User: The target is a bacterial phosphopantetheine-binding protein, or possibly one domain of it: PSGKVDRRALPAPEGDAYGAREYEAPVGKVEQPLAEIWAELLGVERVGRGDDFFALGGHSLLAVQMISRVRQAMDVELALAAVFEAPVLSALADRILDLRLARFDPATLARLAQRFREPGAETAPALEGAG

The starting binder is a nanobody: QVQLQESGGGLVQAGGSLRLSCAKSGRTSFIAIMGWFRQAPGKEREFVAAIYLFNGIPNYADSVKGRFTILRDKGMNTAYLQMNSLEPEDTAVYYCAAEELFFDTPDGIRFWGQGTQVTVSS

In silico complex, binder last:
Amino acid sequence: PSGKVDRRALPAPEGDAYGAREYEAPVGKVEQPLAEIWAELLGVERVGRGDDFFALGGHSLLAVQMISRVRQAMDVELALAAVFEAPVLSALADRILDLRLARFDPATLARLAQRFREPGAETAPALEGAG
Amino acid sequence: QVQLQESGGGLVQAGGSLRLSCAKSGRTSFIAIMGWFRQAPGKEREFVAAIYLFNGIPNYADSVKGRFTILRDKGMNTAYLQMNSLEPEDTAVYYCAAEELFFDTPDGIRFWGQGTQVTVSS
């Protein structure tokens, strides 16, 4: 059948719900791999940055699997509660970014802070002193 | 794209106060620092204040220390600059800036707002 599908395509479309949602592609170094993880676990063809994990068919067992995949791919330990608190892809990606940022060592943060104080040529980032 | 929008500038008498805001919008990004620079007529752009988004640690230029306070909201999308005890020398265009850091390289990209005018009359 022409309608190559996730199978019985037809749960005959939860039509209204899917039709109301506008797709926005995931962007950036966290949303893109997170969307790939969701698509694989949830069995869907694509995941947009505004999609909700549970609305796409997620549940707590899949959330645990997603957390494991995030740890493997991004070296971040995401709490299960965070998935329930921030189930939209872009919002969960923000949580992941916060956790990743908190793991930078103090020397790295100090160098970043020092670099930021420079007004900077509007083009090239400073070559960061040490170079 | 990451976008920065400043607000809160204006005219104020010496000794007065203003609060600037800078809101980040656009794609999800690894923004590690937000802060403020200013440029007075005929002068070079200079650093004013910065705040780390994940823990709220501030950093100030000596010229504003004790008078200005940089803060962030809990969502980490907005930074504020509370400016007290303003002096005519604080007159400048104030620019919000943010620095994105990438996981896989030490390079970053700085984003700038369009600027908001602060004028302190004597």
């Amino acid at each position: 059948p022409s309608g190559k599908v996730d199978r019985r395509a037809l749960p005959a479309p939860e039509g209204d719900a899917y039709g109301a949602r506008e797709y926005e592609a995931p962007v950036g170094k966290v949303e893109q791999p997170l969307a790939e993880i969701w698509a694989e676990l949830l069995g869907v063809e694509r995941v947009g940055r505004g999609d909700d994990f549970f609305a796409l068919g997620g549940h707590s067992l899949l959330a645990v699997q997603m957390i494991s995949r995030v740890r493997q791919a991004m070296d971040v330990e995401l709490a299960l509660a965070a998935v329930f608190e921030a189930p939209v892809l872009s919002a969960l990606a923000d949580r992941i970014l916060d956790l990743r940022l908190a793991r930078f060592d103090p020397a790295t943060l100090a160098r970043l802070a020092q670099r930021f104080r420079e007004p900077g040529a509007e083009t090239a980032p400073a070559l960061e002193g040490a170079g | 794209q990451v976008q920065l929008q400043e607000s809160g500038g204006g005219l104020v008498q010496a000794g007065g106060s203003l609060r600037l805001s800078c809101a980040k919008s656009g794609r999800t990004s690894f923004i590690a620092i937000m802060g403020w620079f200013r440029q007075a007529p005929g002068k070079e752009r200079e650093f004013v204040a910065a705040i780390y988004l994940f823990n709220g640690i501030p950093n100030y230029a000596d010229s504003v220390k004790g008078r200005f306070t940089i803060l962030r909201d809990k969502g980490m999308n907005t930074a504020y600059l509370q400016m007290n005890s303003l002096e005519p020398e604080d007159t400048a265009v104030y620019y919000c800036a943010a620095e994105e850091l990438f996981f896989d390289t030490p390079d970053g990209i700085r984003f700038w707002g369009q600027g908001t005018q602060v004028t302190v009359s004597s």

Where is the site?

Expert: It is a largely helical surface covering much of the target's D94 to G120, along with K29, V30, R49, M74 and V76. Numbering runs sequentially along each chain, without an antibody scheme. All structures and binding effects here are computed, and none has been tested experimentally. Each mutant is compared with the reference, the best design so far. Initially that is the starting nanobody, which has no reliable pose.

User: S29T changes a CDR1 serine with no assignable contacts. I need a binder at least as good as the reference. Does it clear that bar?

Expert: Yes, it is predicted to roughly match it. The extra methyl group leaves the pose unresolved, and the reference stays.

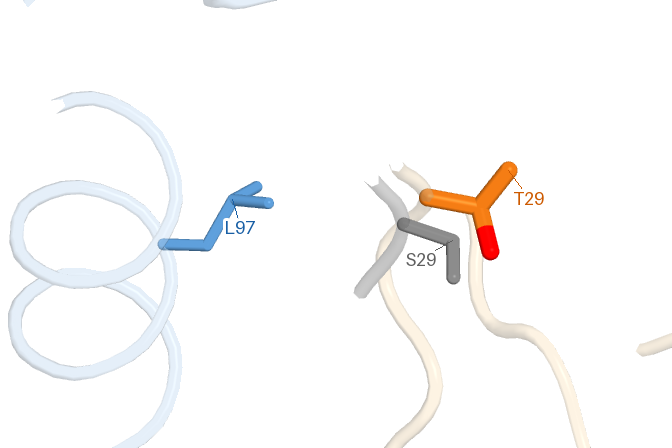
S29T near target L97, with the old side chain gray, the new one orange and target residues blue. Here and below, any dashes link polar atoms that lie close in one sampled model; the text counts only contacts that most of the models share.

User: F30G removes the neighboring CDR1 ring, also without known contacts. I only have budget for improvements. Does it qualify?

Expert: It qualifies; predicted binding rises sharply. A credible pose appears, with G30 grazing the target's L97, D98 and L101. The ring probably kept the loop from approaching this helix, though glycine's flexibility may also help. This becomes the reference.

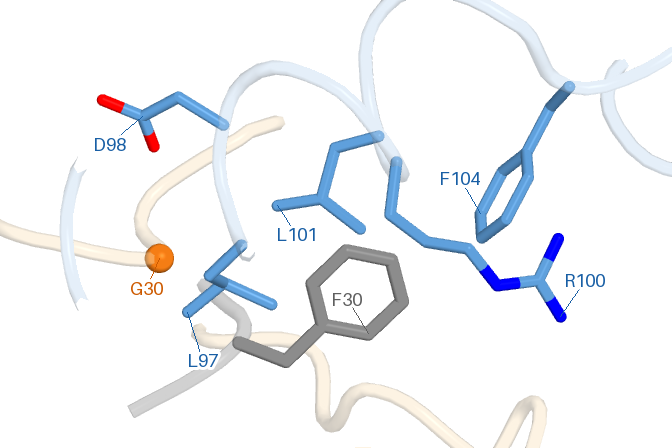
F30G beside target L97, D98, R100, L101 and F104.

User: Y52 in CDR2 hydrogen-bonds to the backbone of target L101 and rests against L109. Does Y52F weaken the binder?

Expert: Yes, it is predicted to be weaker. F52 meets target L109, L112 and A113, but the pose shifts and the binder's L101 leaves the target's L101. The missing hydroxyl may have helped position the nanobody.

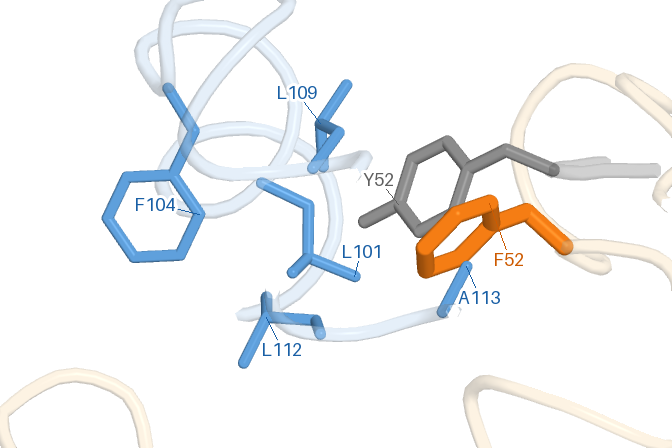
Y52F with target L101, L109, L112 and A113.

User: F103 in CDR3 nestles among target V30, M74, V76, L97 and R100, and its backbone hydrogen-bonds to R100. Does F103L at least equal the reference?

Expert: No, it falls short in the predictions. Leucine retains V30, L97 and R100 but loses M74, V76 and the hydrogen bond. It seems too small to fill this mostly hydrophobic pocket.

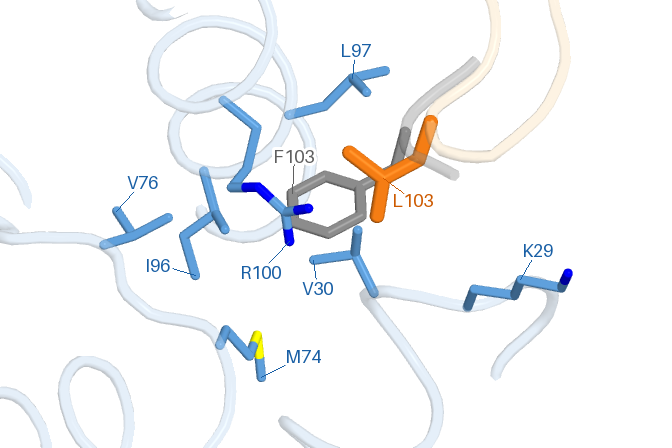
F103L among target V30, M74, V76, L97 and R100.

User: R110 in CDR3 lies against target F116 and hydrogen-bonds to the backbone of F116 and E118. Does R110I earn a place in the budget?

Expert: It doesn't; predicted binding drops steeply, and no dependable pose remains. Isoleucine lacks both arginine's reach and its side-chain donors, so it likely cannot hold that stretch of backbone.

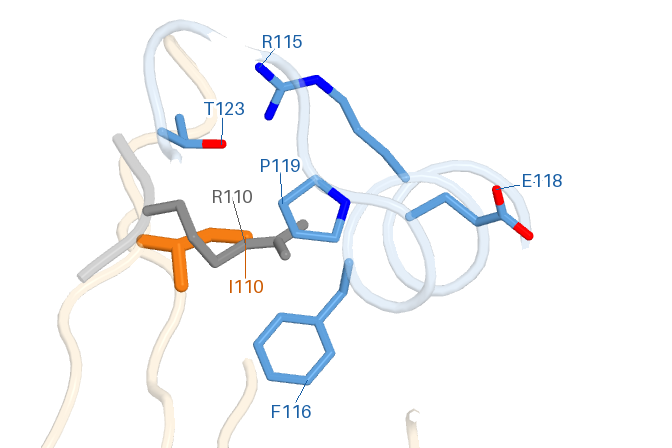
R110I near target R115, F116, E118 and P119.

User: A97, at the base of CDR3, also contacts target F116. Would A97L make a weaker binder?

Expert: Yes, much weaker by prediction, with no settled placement. Leucine probably takes up space that the F116 ring needs.

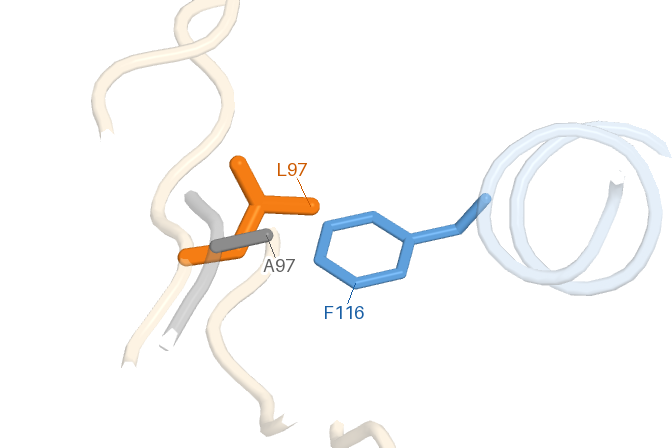
A97L beside target F116.

User: In CDR3, T105 has no consistent target contact and G108 just brushes target R115. Does T105G+G108T meet the reference's standard?

Expert: Yes, and it is predicted to surpass it. G105 stays clear of the target, while T108 lightly touches L112 and R115. The binder's L101 gains target F104, and its R110 adds a hydrogen bond to the R115 backbone. The loop may sit better, though neither replacement can be credited alone. Both carry forward.

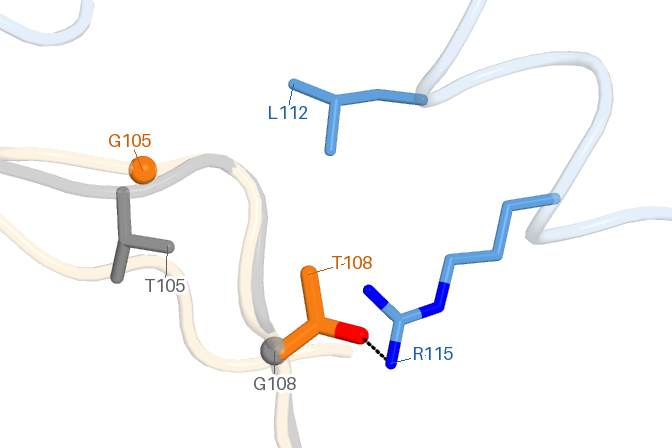
T105G+G108T with target L112 and R115.

User: Y52 still bonds to target L101's backbone and touches L109. In CDR3, F102 skims target L97, L101 and F104, and D104 forms a salt bridge with target K29. Does Y52F+F102W+D104E count as an improvement?

Expert: It doesn't; modeled binding falls a long way. F52 contacts L109 and A113 without the hydrogen bond, W102 leans on K29, and E104 loses the salt bridge despite keeping its charge. The pose moves, and the binder's F103 loses target M74 and V76. Several anchors seem disturbed at once, so the blame cannot be divided.

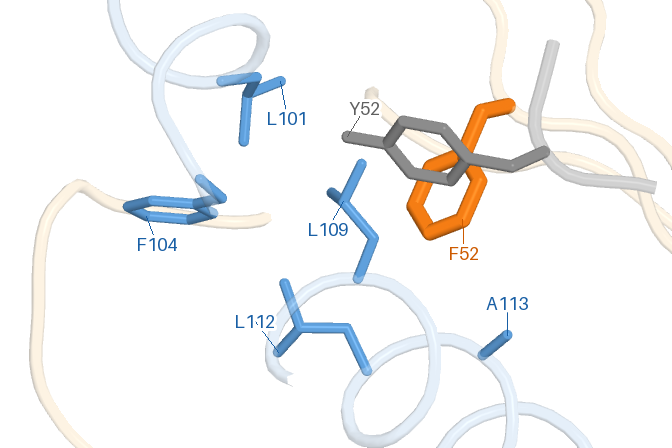
Y52F, from Y52F+F102W+D104E, with target L101, L109 and A113.

User: In CDR1, I33 presses on target F116 and G35 just reaches it. Is I33A+G35T a weaker binder?

Expert: Yes, it is expected to be far weaker. Both new residues still touch F116, but the nanobody shifts and its framework residues F37 and F47 lose that ring. Its S29 also loses a hydrogen bond to target D94. Redistributing bulk here probably spoils the cradle around F116.

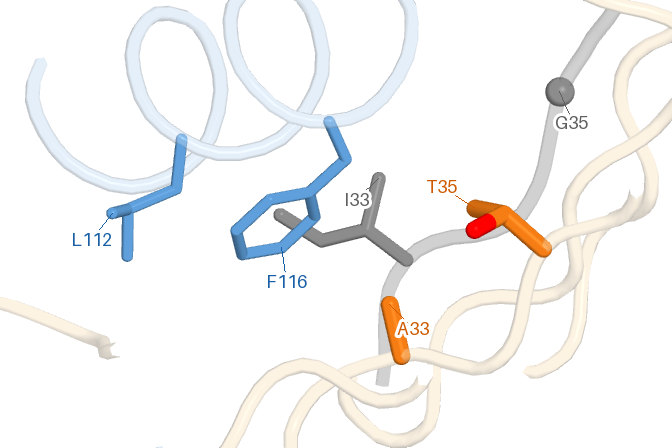
I33A+G35T near target L112 and F116.

User: R27 in CDR1 sits near target R49, a like charge, and I33 contacts F116. Is R27S+I33M at least as good as the reference?

Expert: No, it is predicted to fall far short, and its pose is uncertain. Removing a repulsion ought to help, so methionine may fit poorly beside F116, but neither replacement is tested alone.

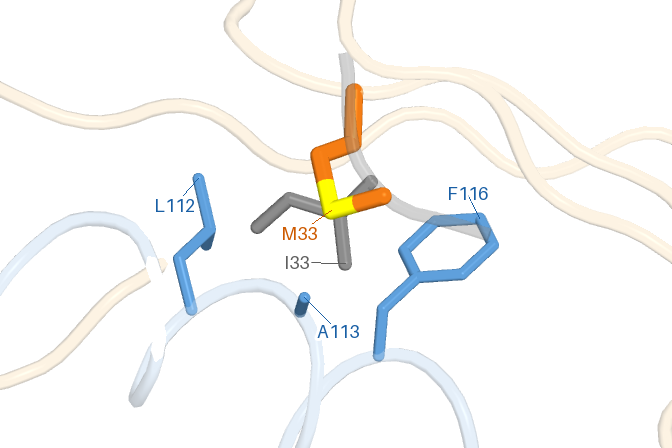
I33M, from R27S+I33M, with target L112, A113 and F116.

User: The binder's L101 in CDR3 lies against the target's L101, F104 and L112. Does L101V qualify as a gain?

Expert: It qualifies; computed binding goes up. Valine keeps the same partners, the binder's I33 now reaches target L112, and R27 moves away from target R49. The shorter hydrophobic side chain may let the surfaces settle together. This is the new reference.

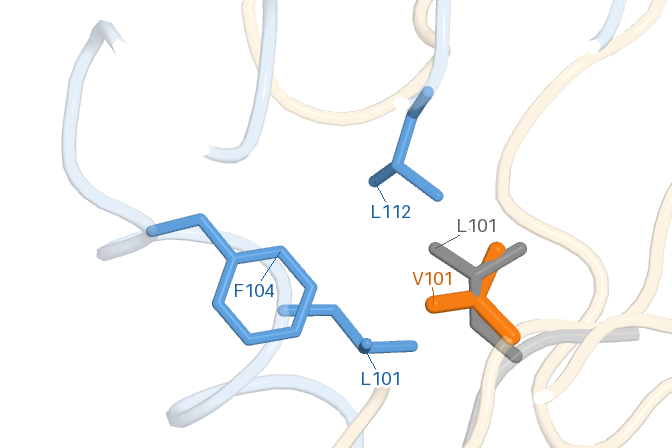
L101V against target L101, F104 and L112.

User: With V101 in place, Y52 keeps its bond to target L101's backbone and its contact with L109. Does Y52F weaken this version?

Expert: Yes, markedly, according to the predictions. F52 lies against L109, L112 and A113, and the pose shifts. The binder's V101 loses target L112, and its S29 loses the bond to D94. New hydrophobic contacts apparently do not make up for the hydroxyl.

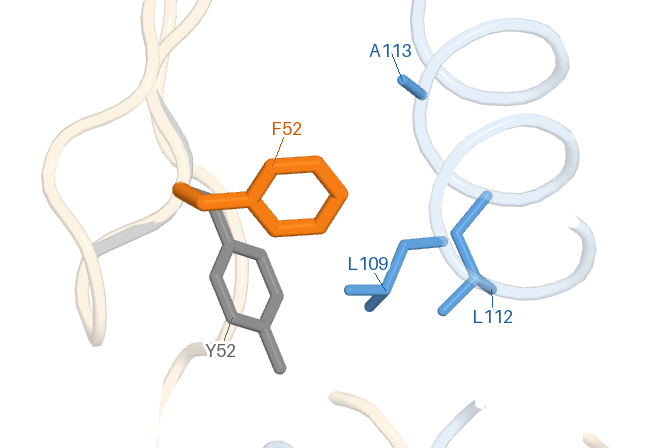
Y52F with target L109, L112 and A113, the old binder laid onto the new pose.

User: The binder's F102 only skims target L97, L101 and F104. Does F102L clear the bar?

Expert: No, its predicted binding is lower. Leucine makes no lasting contact, so it seems to give up the ring's light contacts and offer nothing in return.

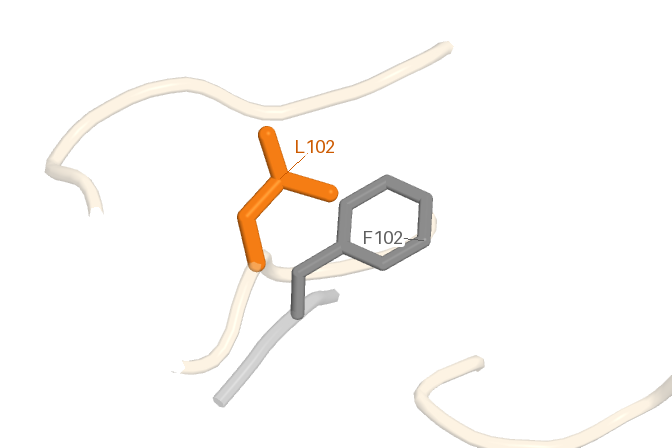
F102L, with no target residue close enough to be drawn.

User: Y52 and F102 have those same contacts, and the backbone of P106 in CDR3 hydrogen-bonds to target R115. Is Y52F+F102D+P106D worth the budget?

Expert: It isn't; predicted binding is about flat, so the reference stays. D102 forms a salt bridge with target K29, and D106 keeps the backbone bond. F52 again trades its hydrogen bond for L112 and A113. Since Y52F alone hurts, the aspartates together probably offset its cost.

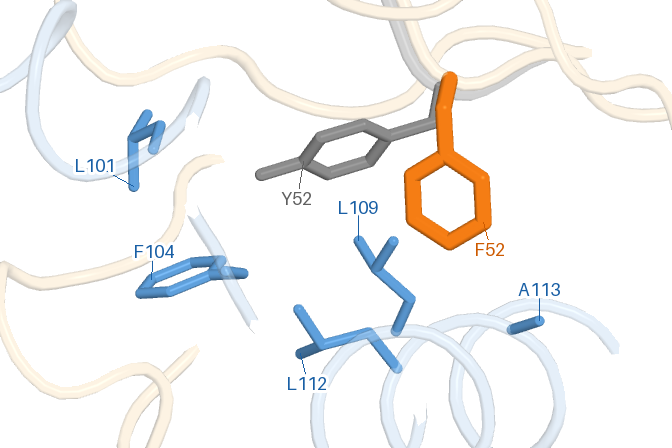
Y52F, from Y52F+F102D+P106D, with target L101, L109, L112 and A113.

User: G30 in CDR1 lightly touches target L97 and L101. Would G30I be a weaker binder?

Expert: Yes, far weaker in the model, with no trustworthy pose. As with the original phenylalanine, a bulky side chain seems to leave no room for the target helix.

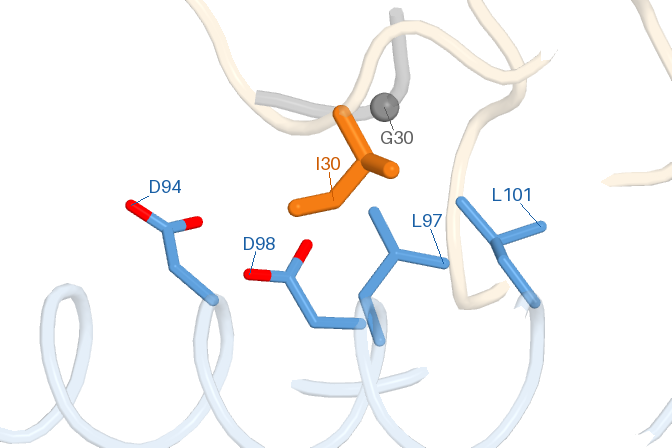
G30I laid onto the reference's pose, near target D94, L97, D98 and L101.

User: F102 skims target L97, L101 and F104, P106 bonds through its backbone to R115, and neighboring D107 brushes R115. Does F102D+P106D+D107S hold up against the reference?

Expert: Yes, and it is predicted to beat it. D102 pairs with target K29, D106 retains the backbone bond, and S107 still brushes R115. The binder's R27 gains a salt bridge to D94, though it nears R49 again. Acidic side chains plausibly suit these basic surroundings, but no replacement is isolated, and this mutant differs from the earlier aspartate mutant by both Y52 and S107. All three replacements carry forward.

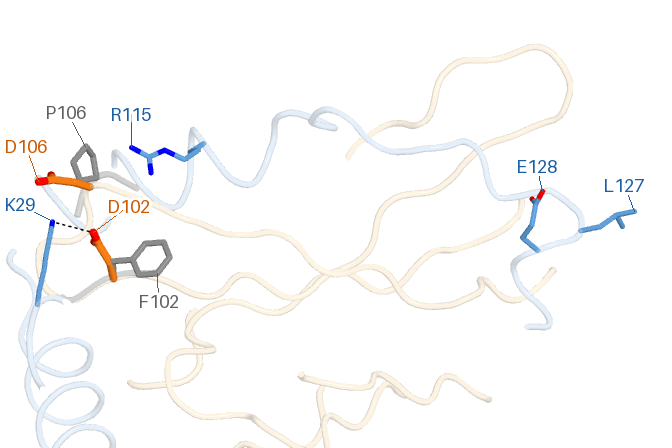
F102D and P106D, from F102D+P106D+D107S, with target K29 and R115.

User: F54 in CDR2 covers target D98, L101 and A102. F103 fills its pocket and touches target K29, with which D104 forms a salt bridge. Does F54P+F103P+D104R improve binding?

Expert: It doesn't; expected binding drops heavily. P54 loses D98, and P103 loses V30, M74 and V76. R104 gives up K29 and only grazes target R100 and F104. Two lost rings and a reversed charge could each contribute.

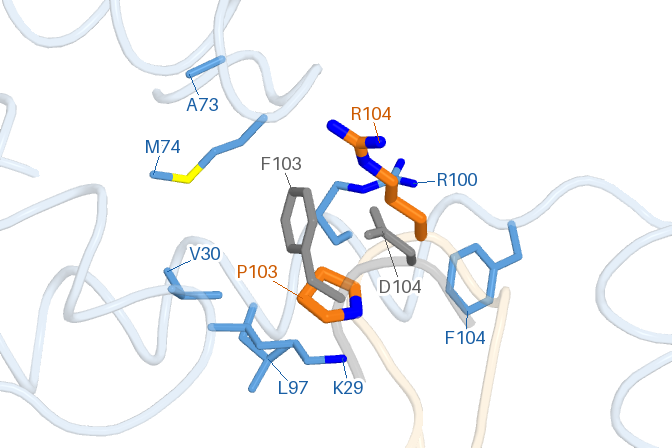
F103P and D104R, from F54P+F103P+D104R, with target K29, V30, M74, L97, R100 and F104.

User: S29 in CDR1 now touches and hydrogen-bonds to target D94. Does S29R make the binder weaker?

Expert: Not weaker, just about equivalent by prediction. R29 touches D94 without the hydrogen bond and approaches target R49. The binder's R27 loses both its salt bridge and its repulsion, and G30 loses a backbone bond to target D98. The contacts do not clearly explain the tie, and the reference stays.

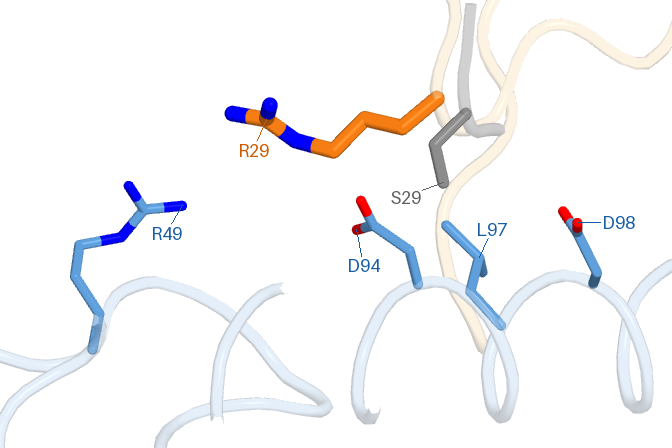
S29R near target R49, D94, L97 and D98.

User: Which design is best overall?

Expert: The one carrying F30G+L101V+F102D+T105G+P106D+D107S+G108T. It has a confidently modeled interface and is predicted to bind far better than the start.

Its sequence is: QVQLQESGGGLVQAGGSLRLSCAKSGRTSGIAIMGWFRQAPGKEREFVAAIYLFNGIPNYADSVKGRFTILRDKGMNTAYLQMNSLEPEDTAVYYCAAEEVDFDGDSTIRFWGQGTQVTVSS

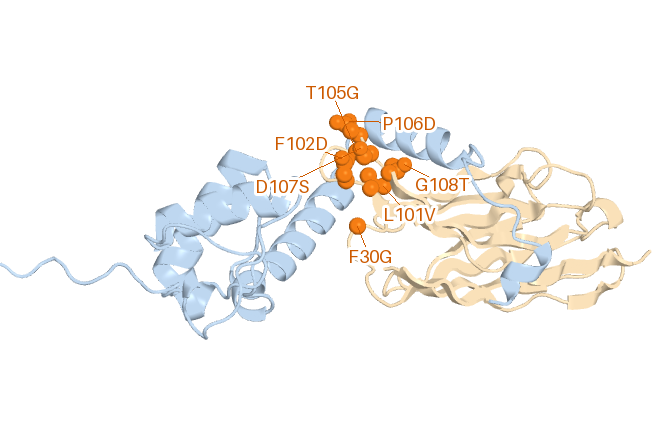
The final complex, with the target pale blue, the binder pale orange and side chains that differ from the start as orange spheres.

User: What does this target want from a binder?

Expert: The predictions favor a snug cradle for target F116, formed by binder residues including I33, F37, F47, A50 and a small A97, with R110 bonding to the nearby backbone. They also favor an aromatic ring at binder position 103 for the pocket around target V30, M74, V76 and L97.

Along the target helix bearing L97 and L101, the preferred binder residues are glycine at 30, valine at 101 and tyrosine at 52, whose hydroxyl reaches the backbone. The best design also presents D102 and D104 to target K29, though their individual contributions are unresolved. Binder position 29 appears more tolerant.

The predictions argue against adding bulk at binder positions 30 or 97, shrinking F103, making position 110 hydrophobic or removing the Y52 hydroxyl. Reshaping the cradle around I33 also looks risky, although that evidence comes only from combined replacements.